Engineer: How does a binder grip a site where small hydrophobic side chains lie among exposed backbone and charges of both signs? That is the problem this DUF1795 domain-containing protein poses for a nanobody.

The target sequence is: MPGTLPVPLEIELPQGWQSAPPEEVGAPHAAFVALHMASRGQGFVPNITVTGHRLDGSSSLHGLAEESVRRLRENVGAVEVVKRTEVGTSPAPGLIDAPGIVQNLRIQATVNGQPMELAQSQFLLVLQSERQRGERAEIEIALTARTSQLQDVLTDFQSFISTLRPASPSSEG

The starting nanobody is: QLQLVESGGGLVQAGGSMRLSCAASRNIRTLVMGWHRQAPGKQRELVAKIDGEIPDYADSVKGRFTISRDNTKNTVYLQMNSLKVEDTAVYYCAAYALVGYKAYWGQGTQVTVSS

In silico complex, binder last:
Amino acid sequence: MPGTLPVPLEIELPQGWQSAPPEEVGAPHAAFVALHMASRGQGFVPNITVTGHRLDGSSSLHGLAEESVRRLRENVGAVEVVKRTEVGTSPAPGLIDAPGIVQNLRIQATVNGQPMELAQSQFLLVLQSERQRGERAEIEIALTARTSQLQDVLTDFQSFISTLRPASPSSEG
Amino acid sequence: QLQLVESGGGLVQAGGSMRLSCAASRNIRTLVMGWHRQAPGKQRELVAKIDGEIPDYADSVKGRFTISRDNTKNTVYLQMNSLKVEDTAVYYCAAYALVGYKAYWGQGTQVTVSS
């Protein structure tokens, strides 16, 4: 499902980050994109993407993490999994009971016509549909930055994750 | 849907100058714009790129070529001075979205530098 999420989310951006239309900035399959525009001019703009994927009933957390790596290998470049860890509870309030997995990746990409080593930190969550029996969905939340930029933005990503919660369309805006 | 159309190429004598233009079909403020070239029998290579107002150049063209952009006209330019025979190539306009990993390309314009 390009550009949609299985559960609507409320999102708060850390200081220095701006949302952008996903299709306009090259991420047409993401539901949400934020850019660290203060880093523009450094050769890469660190970004946060939030993407939803529908699941069949048999996908495991490790299988989802491997599928994310496969998509990157197919579409971006060589990928090394630096670390992968299941998490028992989500640091995102309102999603705290969702099963999840974190992985940190190193990616050898071509960016703006030039080879570039990127780091990606992913948080993958599995959600159940309350309206459709047996249907599950994944939310993938990814920070992408050059390896040299990662320390500058990692705390921002952690703050972003900590503020995610399901939207309540009838009770507040 | 991003379309890029190059113009301004042609034949020029060594030591001469030429200006290439690339018109984009949408606003280019959020794009990194660039020029690449491909000489016969060689791989396509980056010549210059501009991110916002910050240019970057291949060593072989530094001091001779200038990239610039006019966001109000959705156009990027390459001013080429002190041209050499080895600058002969098809020049391609390129655009890079800030998040995406693939380039968008124009059709190319031939630049031929004669001795």

Analyst: The structures and binding outcomes here are all computational estimates, and none has been measured. Numbering runs sequentially along each chain, without an antibody scheme. Each trial makes one replacement in the incumbent, the best design so far.

Engineer: The binder's Lys49, in CDR2, only grazes the target's Asn112 and Gln114. Does K49L disrupt association?

Analyst: No, predicted association is promoted, and K49L is kept. Leu49 merely brushes Asn112, so direct contacts don't explain the gain. Shedding a charge with no partner at the interface may help.

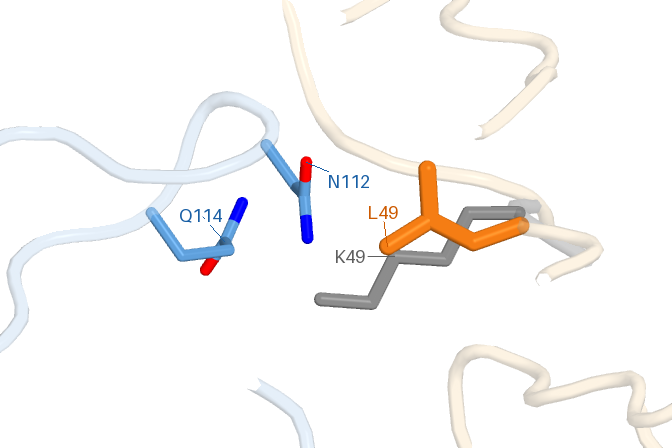
K49L is shown near Asn112 and Gln114, with the old side chain gray, the new one orange and target residues blue. The close-ups each come from a single predicted structure, whose polar contacts are dashed; some don't hold up in repeat predictions, and the text doesn't count them.

Engineer: Asp51, also in CDR2, lies against the target's Arg40 and forms a salt bridge with it. Does D51W tighten or loosen the modelled complex?

Analyst: It loosens it greatly, so Asp51 stays. Trp51 rests on the target's Gly43 and Phe44 instead, and the binder shifts, losing a backbone hydrogen bond between its Gly100 and target Val25. The bulky indole probably cannot fit where aspartate sits.

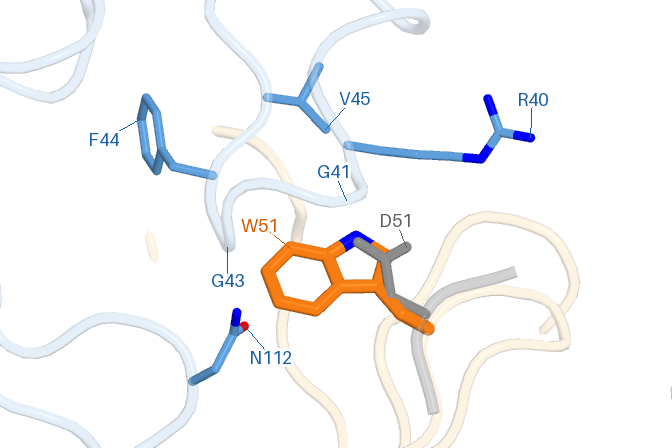
D51W is shown with target residues including Arg40, Gly43 and Phe44.

Engineer: Take that Gly100, in CDR3, with its backbone bond to target Val25. Is G100T an upgrade?

Analyst: No, a predicted downgrade. Thr100 gives up that bond, touching target Gly26 and hydrogen bonding to its backbone instead. The loop may prefer a conformation that glycine adopts more easily than a branched residue.

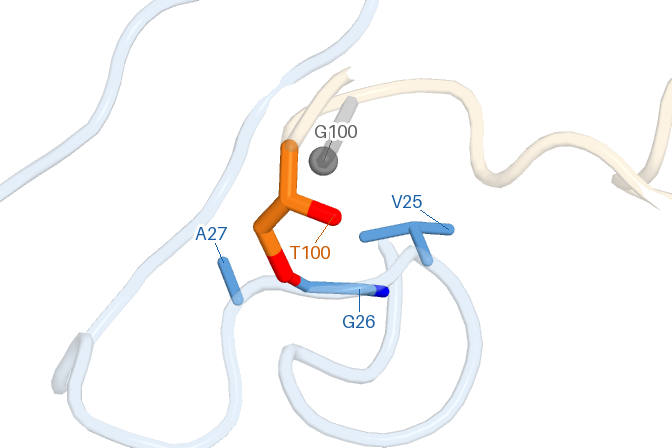
G100T is shown beside target Val25, Gly26 and Ala27.

Engineer: Tyr101 in CDR3 rests against the target's Val76, Val111 and Leu118. Is Y101L an upgrade over the incumbent for binding?

Analyst: No, it's a sideways move in the prediction, and tyrosine stays. Leu101 keeps only the Val111 contact, which suggests that reaching the other two adds little.

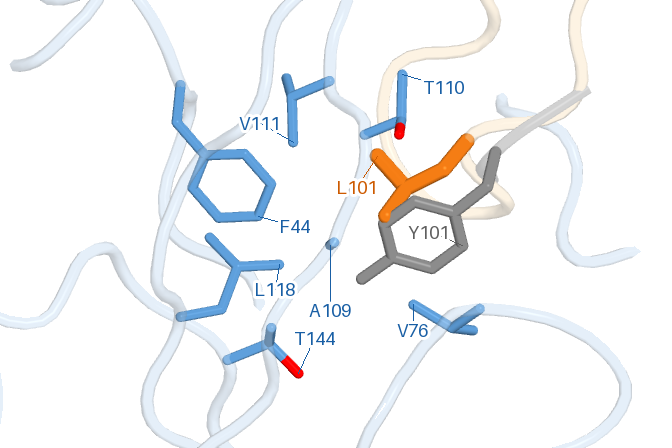
Y101L is shown with target residues including Val76, Val111 and Leu118.

Engineer: Ala97 in CDR3 is just within reach of the target's Val25 and Gly26. Sort A97T into a bin: stronger binder, weaker binder or no change.

Analyst: Stronger binder, as modelled, so A97T joins K49L. Thr97 settles against both residues, and its extra bulk plausibly fills a gap. Elsewhere, binder Arg26 hydrogen bonds to target Glu24's backbone and binder Tyr101 reaches target Phe44, although Gly100 loses its backbone bond.

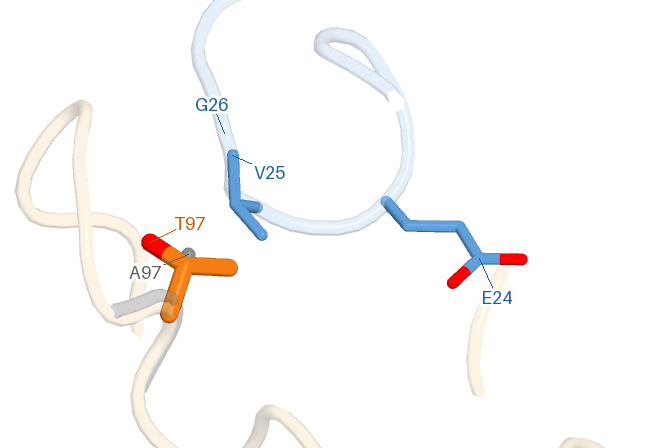
A97T is shown beside target Glu24, Val25 and Gly26.

Engineer: Val99 in CDR3 pairs its backbone with the target's Val25 and nestles against Val25, Ala27 and Asn47. Is binding impaired by V99A?

Analyst: Yes, predicted binding is severely impaired. The binder can no longer be placed reliably, so there are no new contacts to describe. Valine's two methyl groups probably supply packing that anchors the loop.

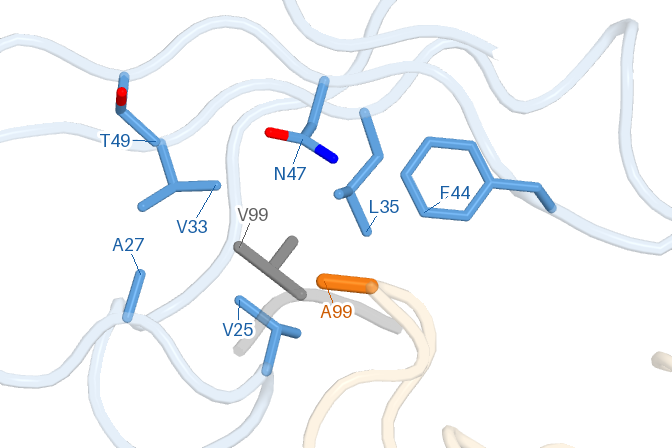
V99A is shown with target residues including Val25, Ala27 and Asn47.

Engineer: The binder's Asp51 now hydrogen bonds to target Gly41's backbone as well as pairing with Arg40. Does D51E disrupt association?

Analyst: No, computed association is essentially unaffected, and the incumbent stands. Glu51 still touches Arg40 and bonds to Gly41, but the salt bridge goes, as does binder Leu31's backbone bond to Arg40. Binder Arg69 is no longer close to Arg40, so reduced repulsion may offset those losses.

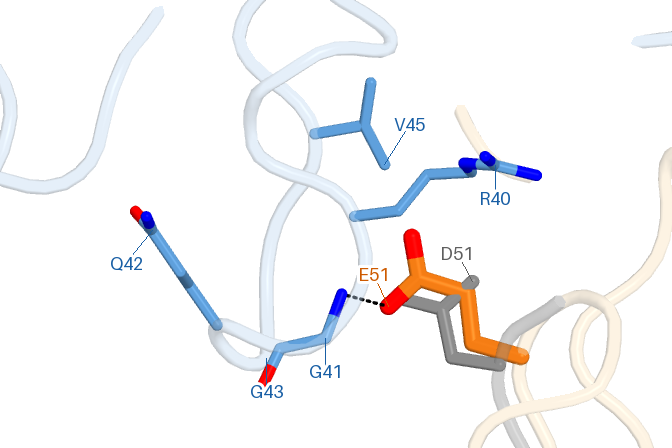
D51E is shown with target residues including Arg40 and Gly41.

Engineer: Tyr96 in CDR3 lies against the target loop at Asn112 and Gly113. Does Y96T tighten or loosen the complex?

Analyst: It loosens the modelled complex. Thr96 touches Asn112 and hydrogen bonds to it, but no longer reaches Gly113. That bond apparently cannot make up for the ring's broad surface.

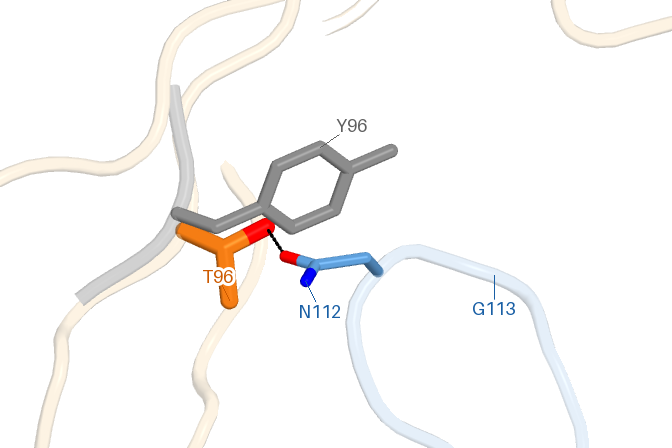
Y96T is shown beside target Asn112 and Gly113.

Engineer: Is Y96V, replacing the same ring on that loop, an upgrade?

Analyst: No, a large predicted downgrade. Val96 scarcely reaches Asn112, and contacts change along CDR3: Thr97 and Gly100 bond to target Val25's backbone, while Tyr101 leaves target Val76 and Leu118. Valine has threonine's shape without its hydroxyl, which may be why it costs more.

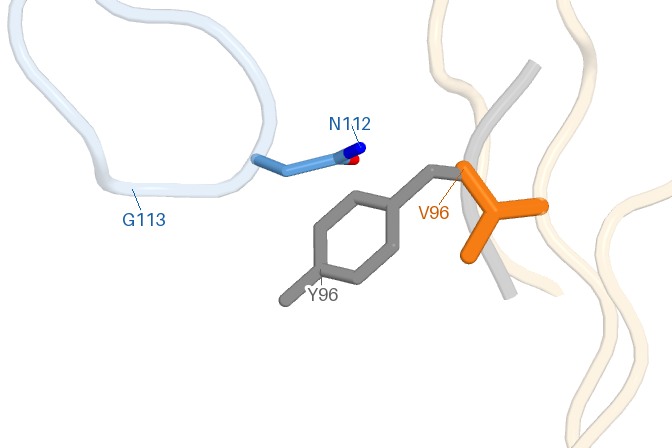
Y96V is shown beside target Asn112 and Gly113.

Engineer: Y96I puts a slightly longer hydrocarbon where the ring meets Asn112 and Gly113. Is it an upgrade over the incumbent?

Analyst: No, it's a steep downgrade in the model. Ile96 hardly meets Asn112, CDR3 changes as it does with valine, and binder Val32 loses its own contact with Asn112. Hydrophobicity alone seems insufficient, and branching next to the backbone may suit this position poorly.

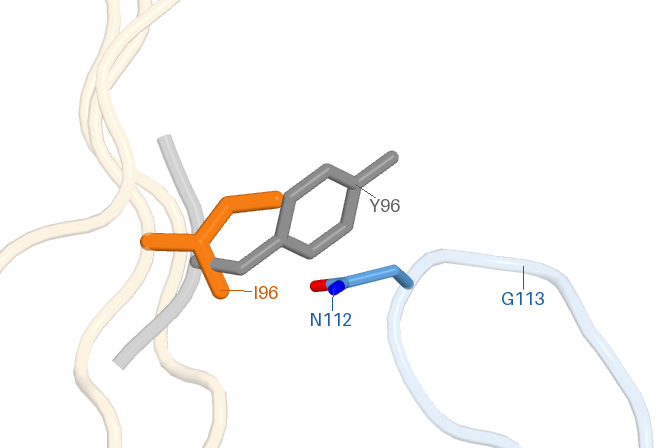
Y96I is shown beside target Asn112 and Gly113.

Engineer: The binder's Tyr101 now touches target Phe44 along with Val76, Val111 and Leu118. Where does Y101H fall: stronger, weaker or no change?

Analyst: No appreciable change is predicted, so tyrosine remains. His101 holds Phe44 and Val111, and binder Gly100 regains its backbone bond to target Val25. As with leucine, partial coverage of this hydrophobic patch appears sufficient.

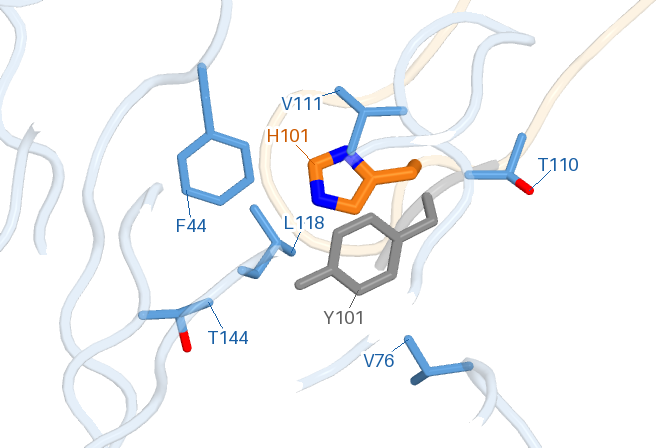
Y101H is shown with target residues including Phe44, Val76, Val111 and Leu118.

Engineer: Y96R puts a charge where the binder's tyrosine covers target Asn112 and Gly113. Is binding impaired?

Analyst: No, predicted binding is preserved, though the incumbent stays. Arg96 lies against target Val111 and hydrogen bonds to Asn112, while several other contacts come and go. Its long chain and flat guanidinium group may provide the reach that the short, branched residues lack.

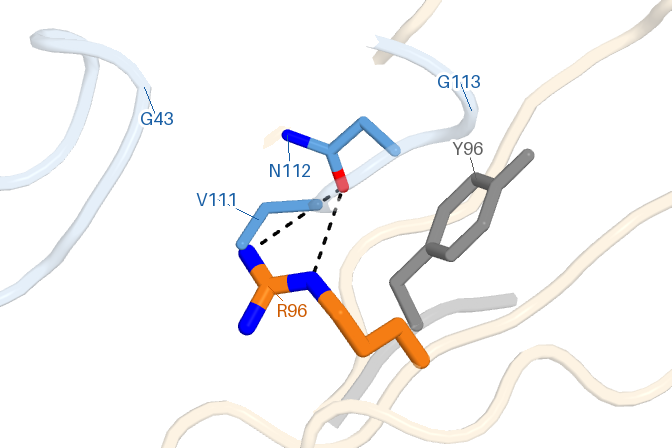
Y96R is shown with target Gly43, Val111, Asn112 and Gly113.

Engineer: Thr30 in CDR1 contacts only the target's Val25. Does T30Y disrupt association?

Analyst: No, the model has association promoted, and T30Y is carried forward. Tyr30 spreads across target Ala20, Pro21, Glu24, Val25 and Leu35, and binder Leu98 gains a backbone bond to Val25. The binder's Arg26, Leu31 and Asp51 each lose a hydrogen bond, but covering this largely nonpolar surface probably outweighs that.

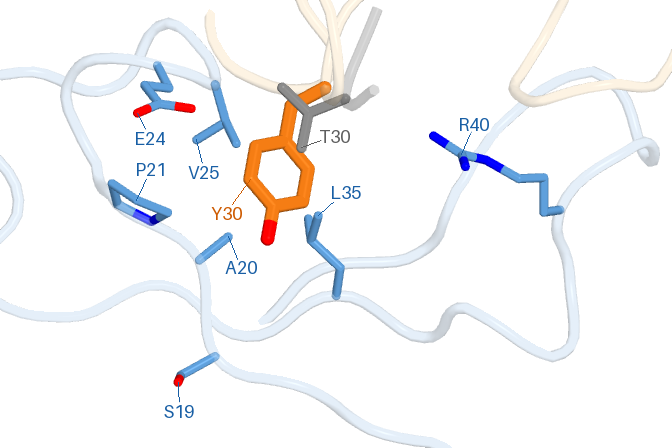
T30Y is shown with target residues including Ala20, Pro21, Glu24, Val25 and Leu35.

Engineer: Binder Val99 still has its backbone bond to target Val25 and sits among Val25, Ala27 and Asn47. Does V99F tighten or loosen the complex?

Analyst: It loosens the computed complex sharply. Phe99 touches Ala27 and Asn47 and extends to target Thr49, but loses both its packing and its bond with Val25. The ring is probably too large to let the backbone stay seated.

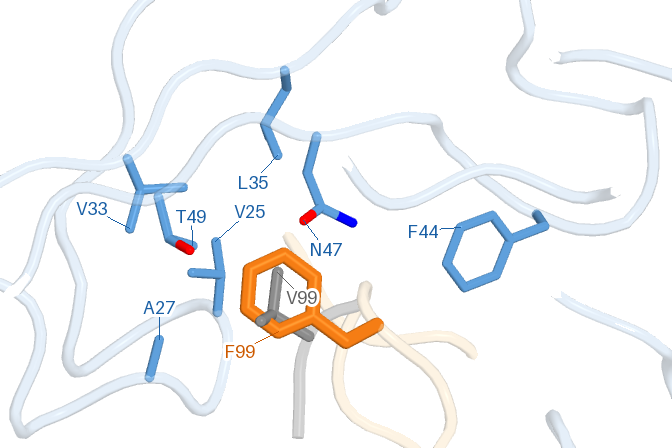
V99F is shown with target residues including Val25, Ala27, Asn47 and Thr49.

Engineer: Proline is closer in size to that valine beside target Val25. Is V99P an upgrade?

Analyst: No, a predicted downgrade. The binder sits differently, with Pro99 against target Phe44, Val76 and Leu118. Proline has no amide hydrogen and restricts the backbone, either of which could undo the pairing with Val25.

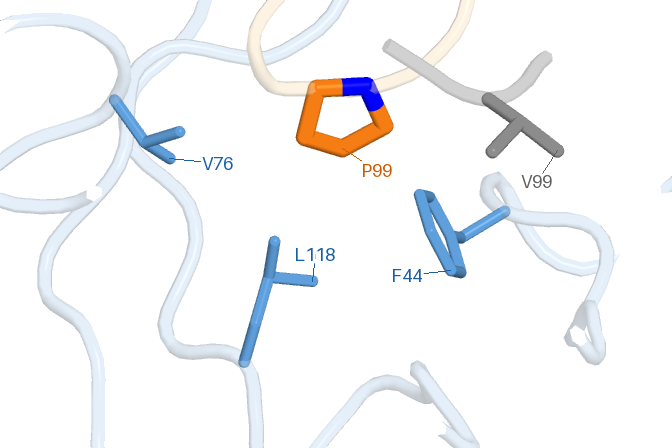
V99P is shown near target Phe44, Val76 and Leu118, with the old binder laid onto the new pose.

Engineer: Y96F removes the hydroxyl from the binder's ring on target Asn112 and Gly113. Is it an upgrade over the incumbent?

Analyst: No, the model makes it a sideways move, and Tyr96 stays. Phe96 keeps both contacts, suggesting that the ring does the work and the hydroxyl is dispensable.

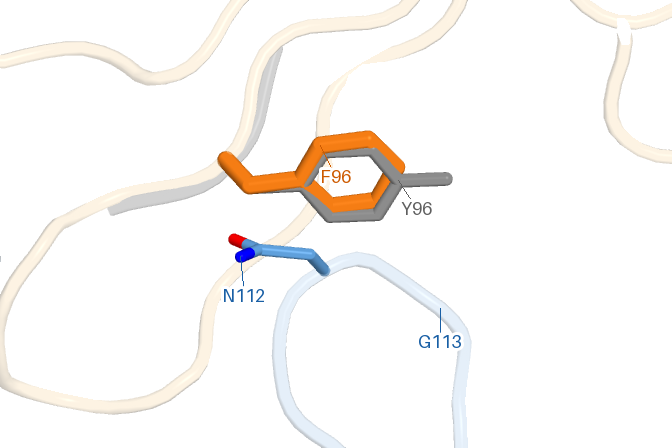
Y96F is shown beside target Asn112 and Gly113.

Engineer: The binder's Tyr30 covers target Ala20, Pro21, Glu24, Val25 and Leu35. Does Y30V give a stronger binder, a weaker binder or no change?

Analyst: A weaker binder, by prediction. Val30 reaches only Val25, as threonine does. Binder Leu31 recovers its bond to target Arg40, while Leu98 loses its bond to Val25. Tyrosine's advantage thus seems to lie in its span, which a small hydrophobic residue cannot match.

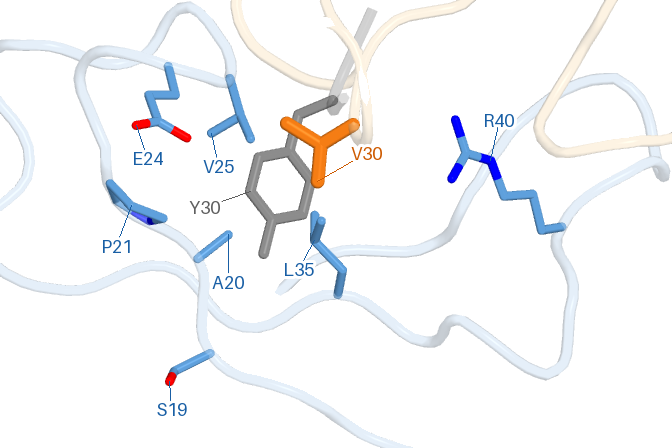
Y30V is shown with target residues including Ala20, Pro21, Glu24, Val25 and Leu35.

Engineer: Arg26 in CDR1 now only skims the target's Glu23 and Glu24. Is binding impaired by R26K?

Analyst: No, it's expected to be preserved, and the incumbent is retained. Lys26 makes no lasting contact with the target, while binder Asp51 regains its bond to target Gly41. Arginine probably contributes little here to begin with.

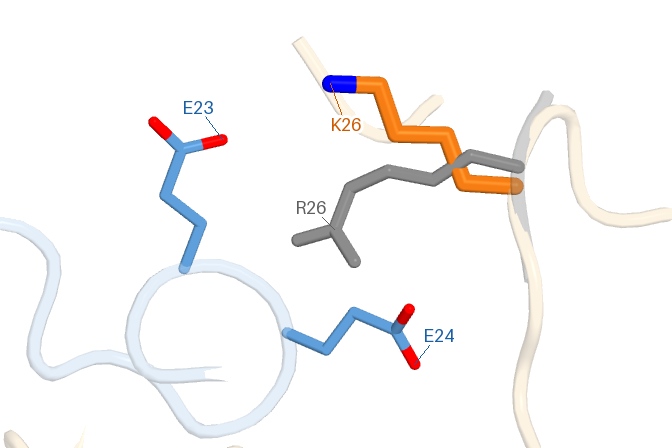
R26K is shown beside target Glu23 and Glu24.

Engineer: Which design comes out best overall?

Analyst: The one carrying K49L, A97T and T30Y. It is predicted to bind far better than the starting nanobody, and its interface is modelled with confidence.

Its sequence is: QLQLVESGGGLVQAGGSMRLSCAASRNIRYLVMGWHRQAPGKQRELVALIDGEIPDYADSVKGRFTISRDNTKNTVYLQMNSLKVEDTAVYYCAAYTLVGYKAYWGQGTQVTVSS

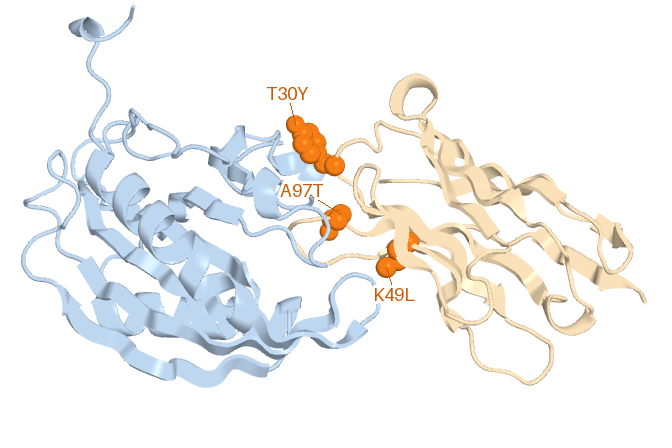
The whole final complex is shown with the target pale blue, the binder pale orange and the side chains that differ from the start as orange spheres.

Engineer: What does this target want from a binder?

Analyst: The predictions favor close packing around the target's Val25. The binder's Leu98 and Val99 bond to its backbone, Thr97 fits alongside, and Tyr30 covers both it and the neighboring nonpolar surface. Position 30 does best with the large aromatic ring, whereas position 99 favors valine over alanine, phenylalanine or proline.

At the target's Asn112 loop, they favor an aromatic ring or a long arginine at binder position 96, and leucine over lysine at 49. Beside target Arg40, either acidic residue serves at binder position 51. Position 101 is tolerant, with tyrosine, leucine and histidine faring alike.

They argue against short, branched residues at 96, tryptophan at 51 and threonine in place of Gly100. Across these models, a side chain's fit appears to be a better guide than the gain or loss of any single hydrogen bond.